Engineer: The target is a probable Brix domain-containing ribosomal biogenesis protein from the TACK group, possibly one domain of it: MIIFTTSRYPSQRTRSFIKDLCRVIPGAIKVNRGKSSIIDLSERAIRLGASKLVIIDQIKGNPSRMRFFDVAKTPPEPNPRSILFSGVALRREITEKRVPKVETIEIAFSDDNMKELSNLLGEGMGISVLECPIKTEELGKMDSDVVLFVHLNKRPAISFFLTDPVEELGPRIYIKGVAYLFDRDRDKA

The starting design is a 94-residue minibinder: QRPLMAGKPLLPEDGVDLLKRFFEELMKGYNEEERKILRKAFEEAKKELEKLIKKSKGKSAEVTMESKVGNNTIRVVVKIAPNGIVTIDIYVLN

Here is the predicted structure of the unmutated complex.
Amino acid sequence: MIIFTTSRYPSQRTRSFIKDLCRVIPGAIKVNRGKSSIIDLSERAIRLGASKLVIIDQIKGNPSRMRFFDVAKTPPEPNPRSILFSGVALRREITEKRVPKVETIEIAFSDDNMKELSNLLGEGMGISVLECPIKTEELGKMDSDVVLFVHLNKRPAISFFLTDPVEELGPRIYIKGVAYLFDRDRDKA
Amino acid sequence: QRPLMAGKPLLPEDGVDLLKRFFEELMKGYNEEERKILRKAFEEAKKELEKLIKKSKGKSAEVTMESKVGNNTIRVVVKIAPNGIVTIDIYVLN
Repeated sequence: MIIFTTSRYPSQRTRSFIKDLCRVIPGAIKVNRGKSSIIDLSERAIRLGASKLVIIDQIKGNPSRMRFFDVAKTPPEPNPRSILFSGVALRREITEKRVPKVETIEIAFSDDNMKELSNLLGEGMGISVLECPIKTEELGKMDSDVVLFVHLNKRPAISFFLTDPVEELGPRIYIKGVAYLFDRDRDKA
Repeated sequence: QRPLMAGKPLLPEDGVDLLKRFFEELMKGYNEEERKILRKAFEEAKKELEKLIKKSKGKSAEVTMESKVGNNTIRVVVKIAPNGIVTIDIYVLN
């Protein structure tokens, strides 16, 4: 089980993005950031039975970074790596269809260049990652209800696909890269 | 020793934006005269990254740049792997 929250003072777009993520990721729970510290959030996550915490940061009201914390450890252990976004697309910008009942998710990727990012996502969210890349045409052959697909087409993206029938659920994250930053900046946002 | 900041853009062309974001973060720790030096260091690093991306075709390459800023030496290391993956590391040395 995974807790998703924001940096403090989230914009409406950031709130919508978190809601969309929690709708398509089985076992994800949205928690309002409020005035909570990372320690407060980790204590709350433990009571809810979650072992992973993901924080969505924003720049000028736009979702811009994903940070990962292992909250099953005492104290909570931040991952020094984060994922930087160049932008997002909300579910309503991608599809008009409702999310069906989904119970299982796994991570796949389209290219060996994306394996490191996919493994970071898998570690950060506690989601299984395929060992080898797949083609988009192979999404329908996967056993999970939803695939978090890290792919490089014209633009690097993280997309969420239903596997039967194959269709994009959203949201979509456009990726800038993976960055390592020092601890001192992790709690300020 | 480890870098203060490190990153891999998903596409080589996003490396300039990642480098810019790192320098903006770095500048927070310095005064305006020091920031002028850091802006020059950024422009130099940008040029070197762009050269590596253009020249590298299936070959690895690495460039290291250093600047003295206040009491620190800022070391920027840019690498490109044979498959085109760019790595940017920034060290702050005393």

How does it sit?

Analyst: The binder's first strand pairs with a target strand, with backbone hydrogen bonds from A6 to target Y180 and from K8 to target V178. The following loop rests against target P156, and the first helix covers target L84, K176 and A179. All structures and changes in binding here are predicted, not measured. Each variant is compared with the parent sequence, the best design so far.

Engineer: What does L4I do in the binder's first strand?

Analyst: L4 rests on target F182. The variant comes out level in the prediction and is not kept. Isoleucine only grazes target Y180, L181 and F182, suggesting that close packing here is dispensable.

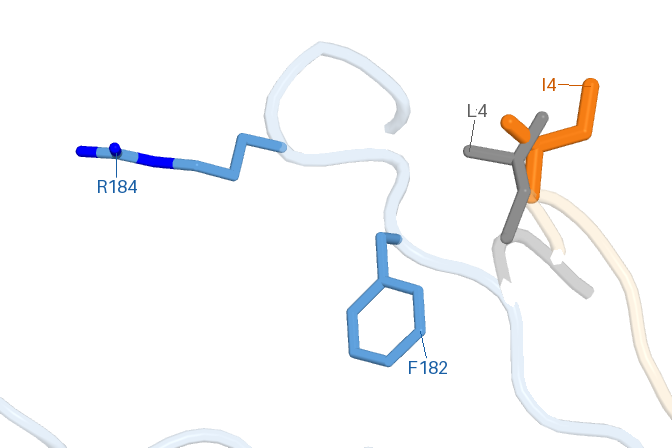
L4I is shown near target F182 and R184, with the old side chain gray, the new one orange and target residues blue. These views use one predicted model apiece and draw its polar contacts as dashes; a bond that most other predictions lack is treated as absent in the text.

Engineer: And F22K, in the first helix?

Analyst: F22 covers target A179. Lysine comes out behind, with no reliable placement of the binder. A charge probably suits this nonpolar spot poorly.

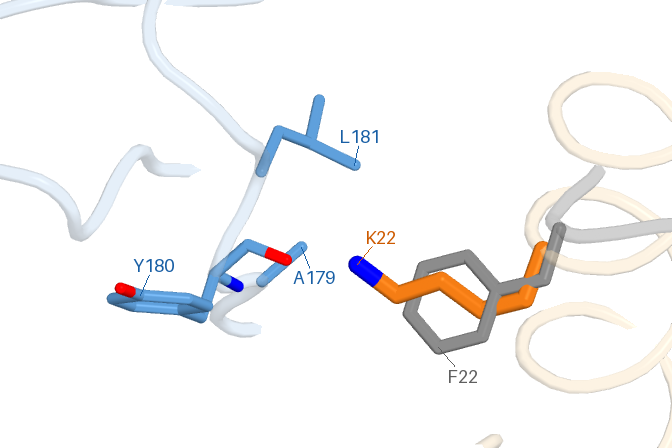
F22K is overlaid on the parent's pose beside target A179, Y180 and L181.

Engineer: What about P3F, in the opening loop?

Analyst: P3 just brushes target Y180 and F182. The prediction puts this variant behind and leaves its pose uncertain. Such light contacts explain little, though proline's rigidity may help shape the loop.

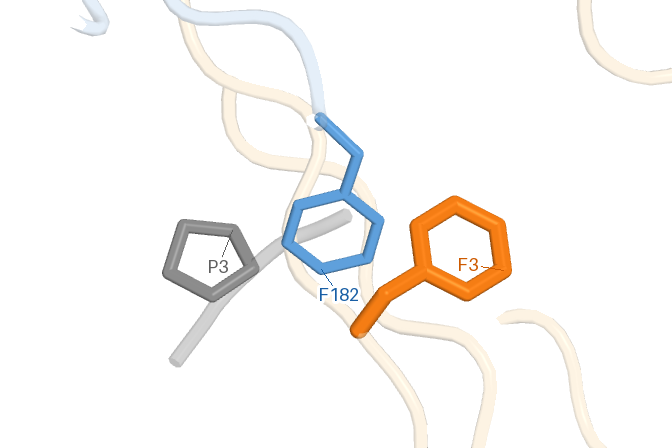
P3F is overlaid on the parent's pose near target F182.

Engineer: How does L4M fare?

Analyst: It replaces the leucine lying against target F182, and the result is a tie, so L4 stays. Methionine makes a backbone hydrogen bond with F182 in place of the packing, apparently an even trade.

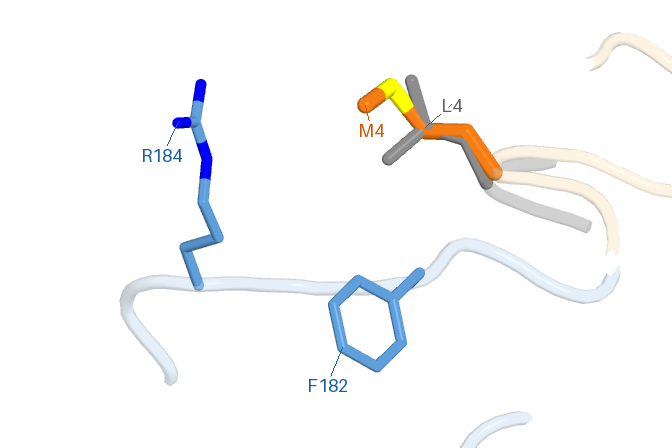
L4M appears beside target F182 and R184.

Engineer: And L11F, in the loop after the strand?

Analyst: L11 leans on target P156. Phenylalanine falls behind in the prediction. No dependable pose emerges, perhaps because a rigid ring cannot settle where leucine does.

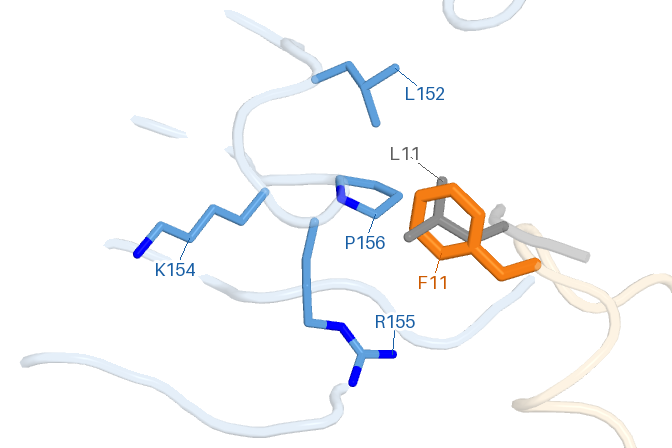
L11F is shown with target L152, K154, R155 and P156.

Engineer: What happens with R2V?

Analyst: R2, in the opening loop, lies against target F182. This variant trails the parent sequence, and its docking is uncertain. Arginine's long side chain can stretch across an aromatic ring, and valine may lack the reach.

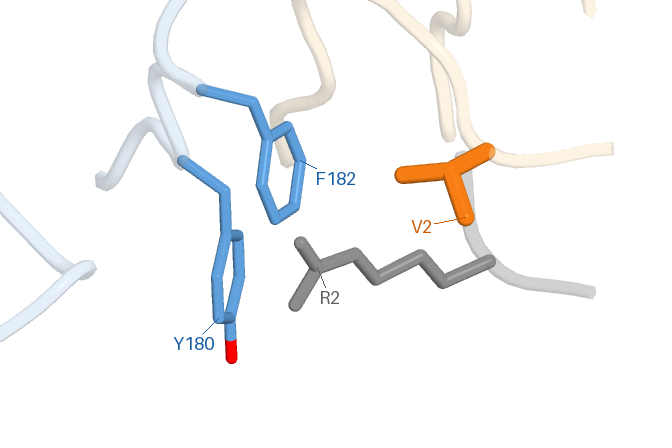
R2V appears near target Y180 and F182.

Engineer: What about L10I?

Analyst: This loop leucine touches target M114, P156 and I175, and its backbone hydrogen bonds to that of target K176. The two designs come out about even, so L10 remains. Isoleucine retains the packing without the hydrogen bond, suggesting that a similarly sized hydrophobic group is enough.

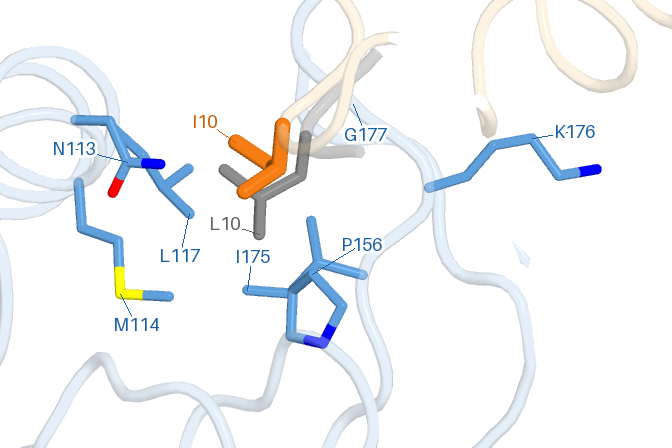
L10I is shown among target M114, P156, I175 and K176.

Engineer: And F22V?

Analyst: This removes the ring over target A179. Valine comes out behind, without a trustworthy pose. Since both lysine and valine lose ground, the position probably needs bulk as well as nonpolar character.

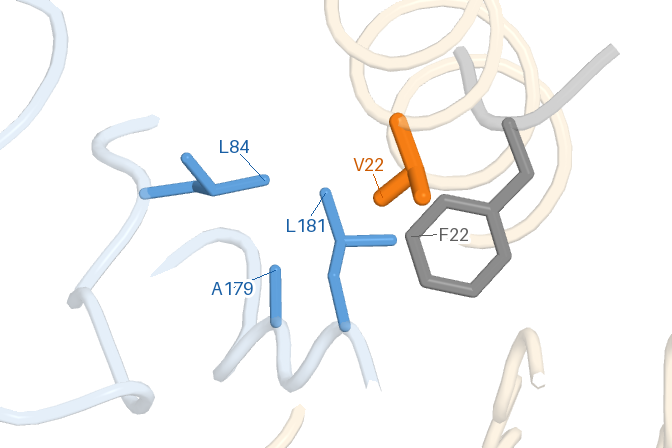
F22V appears with target L84, A179 and L181.

Engineer: What does K8Y do?

Analyst: K8, in the first strand, forms a salt bridge with target E116 alongside its backbone bond to target V178. The variant comes out far ahead in the prediction and becomes the parent sequence. Tyrosine keeps the backbone bond, hydrogen bonds to E116, and packs against both E116 and V178. The likely advantage is a ring that buries surface while still offering E116 a polar partner. A close approach of like charges, binder E25 and target D185, also disappears, but it does so in the level variants too, so it is unlikely to explain the gain.

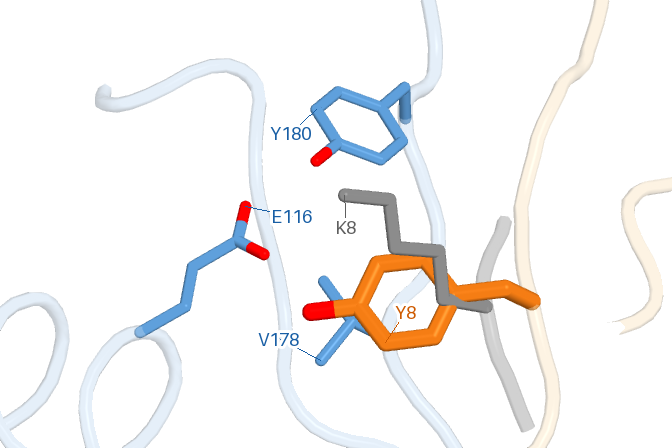
K8Y is shown with target E116, V178 and Y180.

Engineer: And F42Y, in the second helix?

Analyst: F42 has no consistent contact with the target. The prediction is essentially unchanged, and the edit is dropped. Tyrosine makes no lasting contact either, so its hydroxyl presumably adds nothing to the interface.

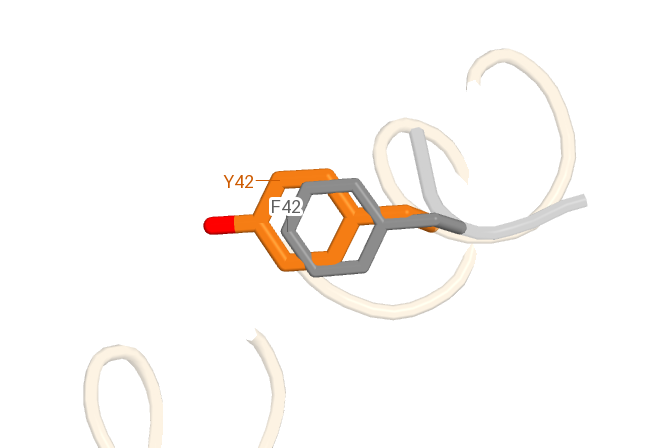
F42Y is shown with no target residue close enough to draw.

Engineer: How about G7F?

Analyst: G7 sits in the first strand, lightly touching target V178, A179 and Y180. Phenylalanine lands far behind, and the binder has no convincing placement. A large ring may crowd the paired strands where glycine lets them approach.

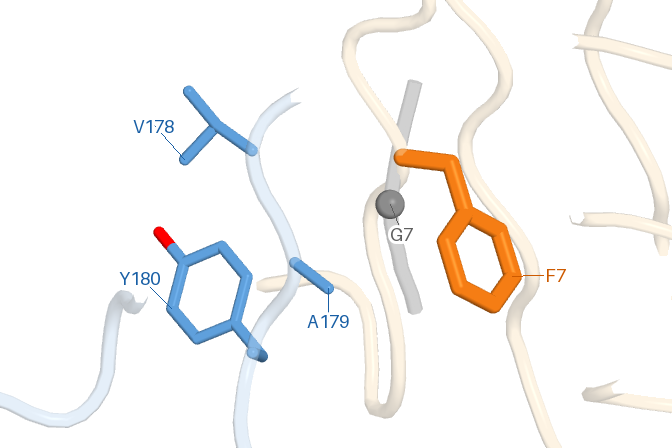
G7F appears beside target V178, A179 and Y180.

Engineer: And its neighbour, with A6I?

Analyst: In the parent sequence, A6 both packs against target Y180 and bonds to its backbone. The prediction places isoleucine far behind. The binder adopts a different pose, with I6 against target E116 and its backbone bonded to target V178. The branched side chain may not fit beside Y180, shifting the strand pairing.

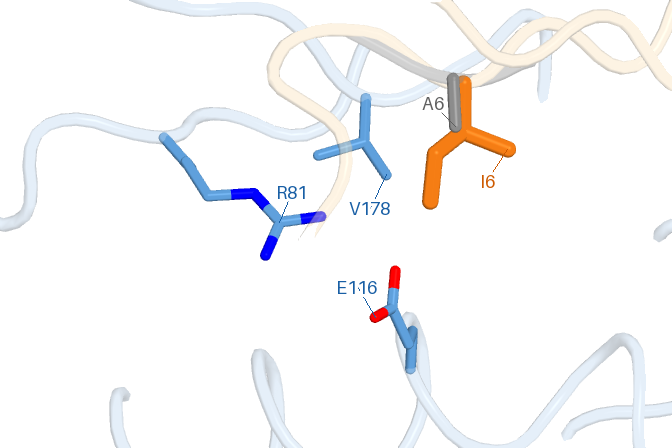
A6I is shown near target R81, E116 and V178, with the parent overlaid on the variant's pose.

Engineer: What does L10W do?

Analyst: L10 now nestles against target P156 and I175, with its backbone bond to target K176. This variant comes out far behind, with no settled pose. Given that isoleucine is tolerated, tryptophan is probably too large for the space.

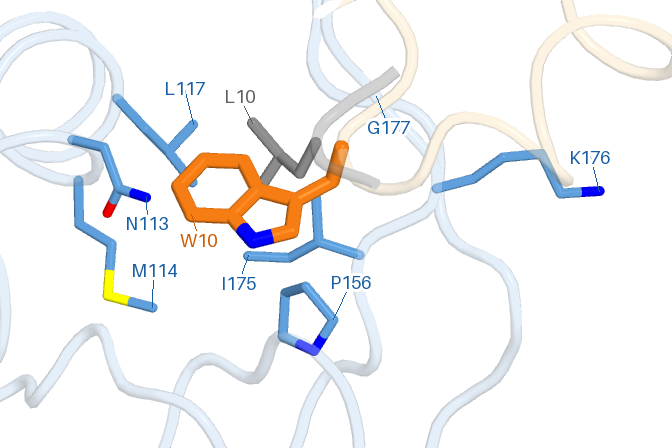
L10W appears among target M114, P156, I175 and K176.

Engineer: And A6Q?

Analyst: It replaces the alanine tucked against target Y180. Glutamine falls far behind in the prediction. The backbone bond to Y180 survives, but the packing is lost. Together with A6I, this suggests that the site favors a small side chain over larger ones, whether polar or nonpolar.

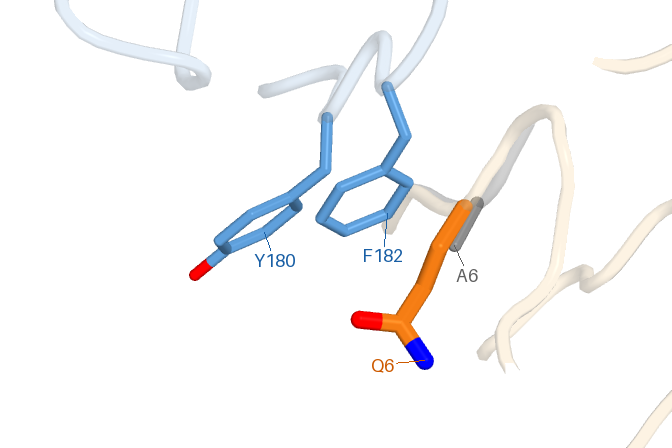
A6Q is shown beside target Y180 and F182.

Engineer: What about L18P?

Analyst: L18, in the first helix, only skims target L84 and K176. Proline trails by a wide margin, and the complex cannot be placed reliably. Lacking a backbone amide hydrogen, it probably distorts the helix that presents several other contacts.

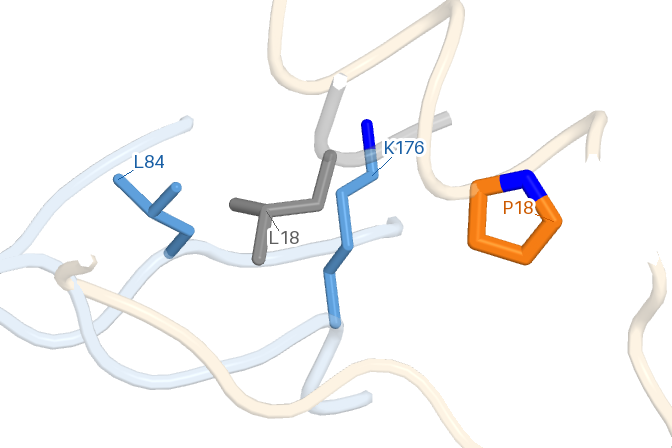
L18P is overlaid on the parent's pose near target L84 and K176.

Engineer: And D17Y?

Analyst: D17, in the same helix, rests against target K176. Tyrosine comes out far ahead in the prediction and is kept. It packs against target F85, S86 and K176 and hydrogen bonds to the F85 backbone. Nearby, binder D14 switches its salt bridge from target R155 to K176, and both D14 and binder L18 gain packing on that lysine. Binder R21 no longer holds its positive charge near K176, while binder L4 loses a contact with target D183. The ring probably reaches surface that aspartate cannot, and the rearrangement around K176 may contribute.

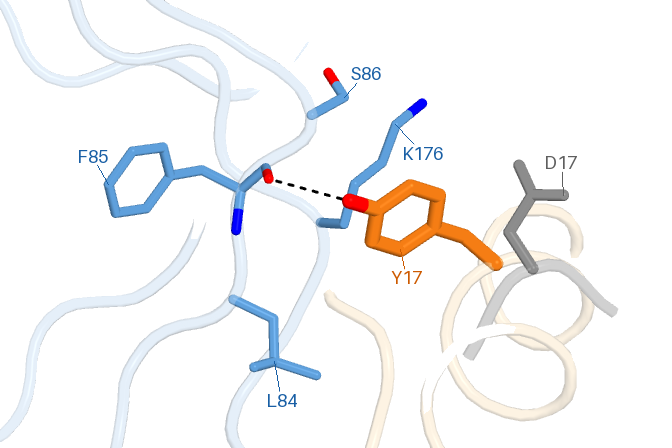
D17Y appears with target L84, F85, S86 and K176.

Engineer: Which design ranks best overall?

Analyst: The one carrying K8Y and D17Y, far ahead of the start in predicted binding and with a confidently modelled interface: QRPLMAGYPLLPEDGVYLLKRFFEELMKGYNEEERKILRKAFEEAKKELEKLIKKSKGKSAEVTMESKVGNNTIRVVVKIAPNGIVTIDIYVLN

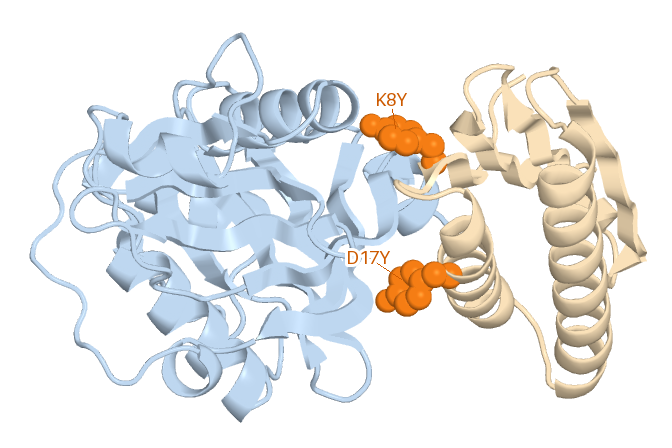
The whole final complex shows the target in pale blue, the binder in pale orange, and the K8Y and D17Y side chains as orange spheres.

Engineer: What does this target want from a binder?

Analyst: The predictions favor backbone pairing from binder positions 6, 8 and 10 to target Y180, V178 and K176, supported by side chains that both pack and hydrogen bond. Tyrosine does this at position 8, against target E116 and V178, and at 17, against target F85, S86 and K176.

Elsewhere on the binder, they favor alanine at 6, glycine at 7, leucine or isoleucine at 10, leucine at 11, phenylalanine at 22 over target A179, and keeping R2 and P3 near target F182. Positions 4 and 42 tolerate the conservative edits tried. The predictions argue against larger side chains at 6 and 7, big rings at 10 and 11, a charged or small residue at 22, and proline at 18 in the contacting helix.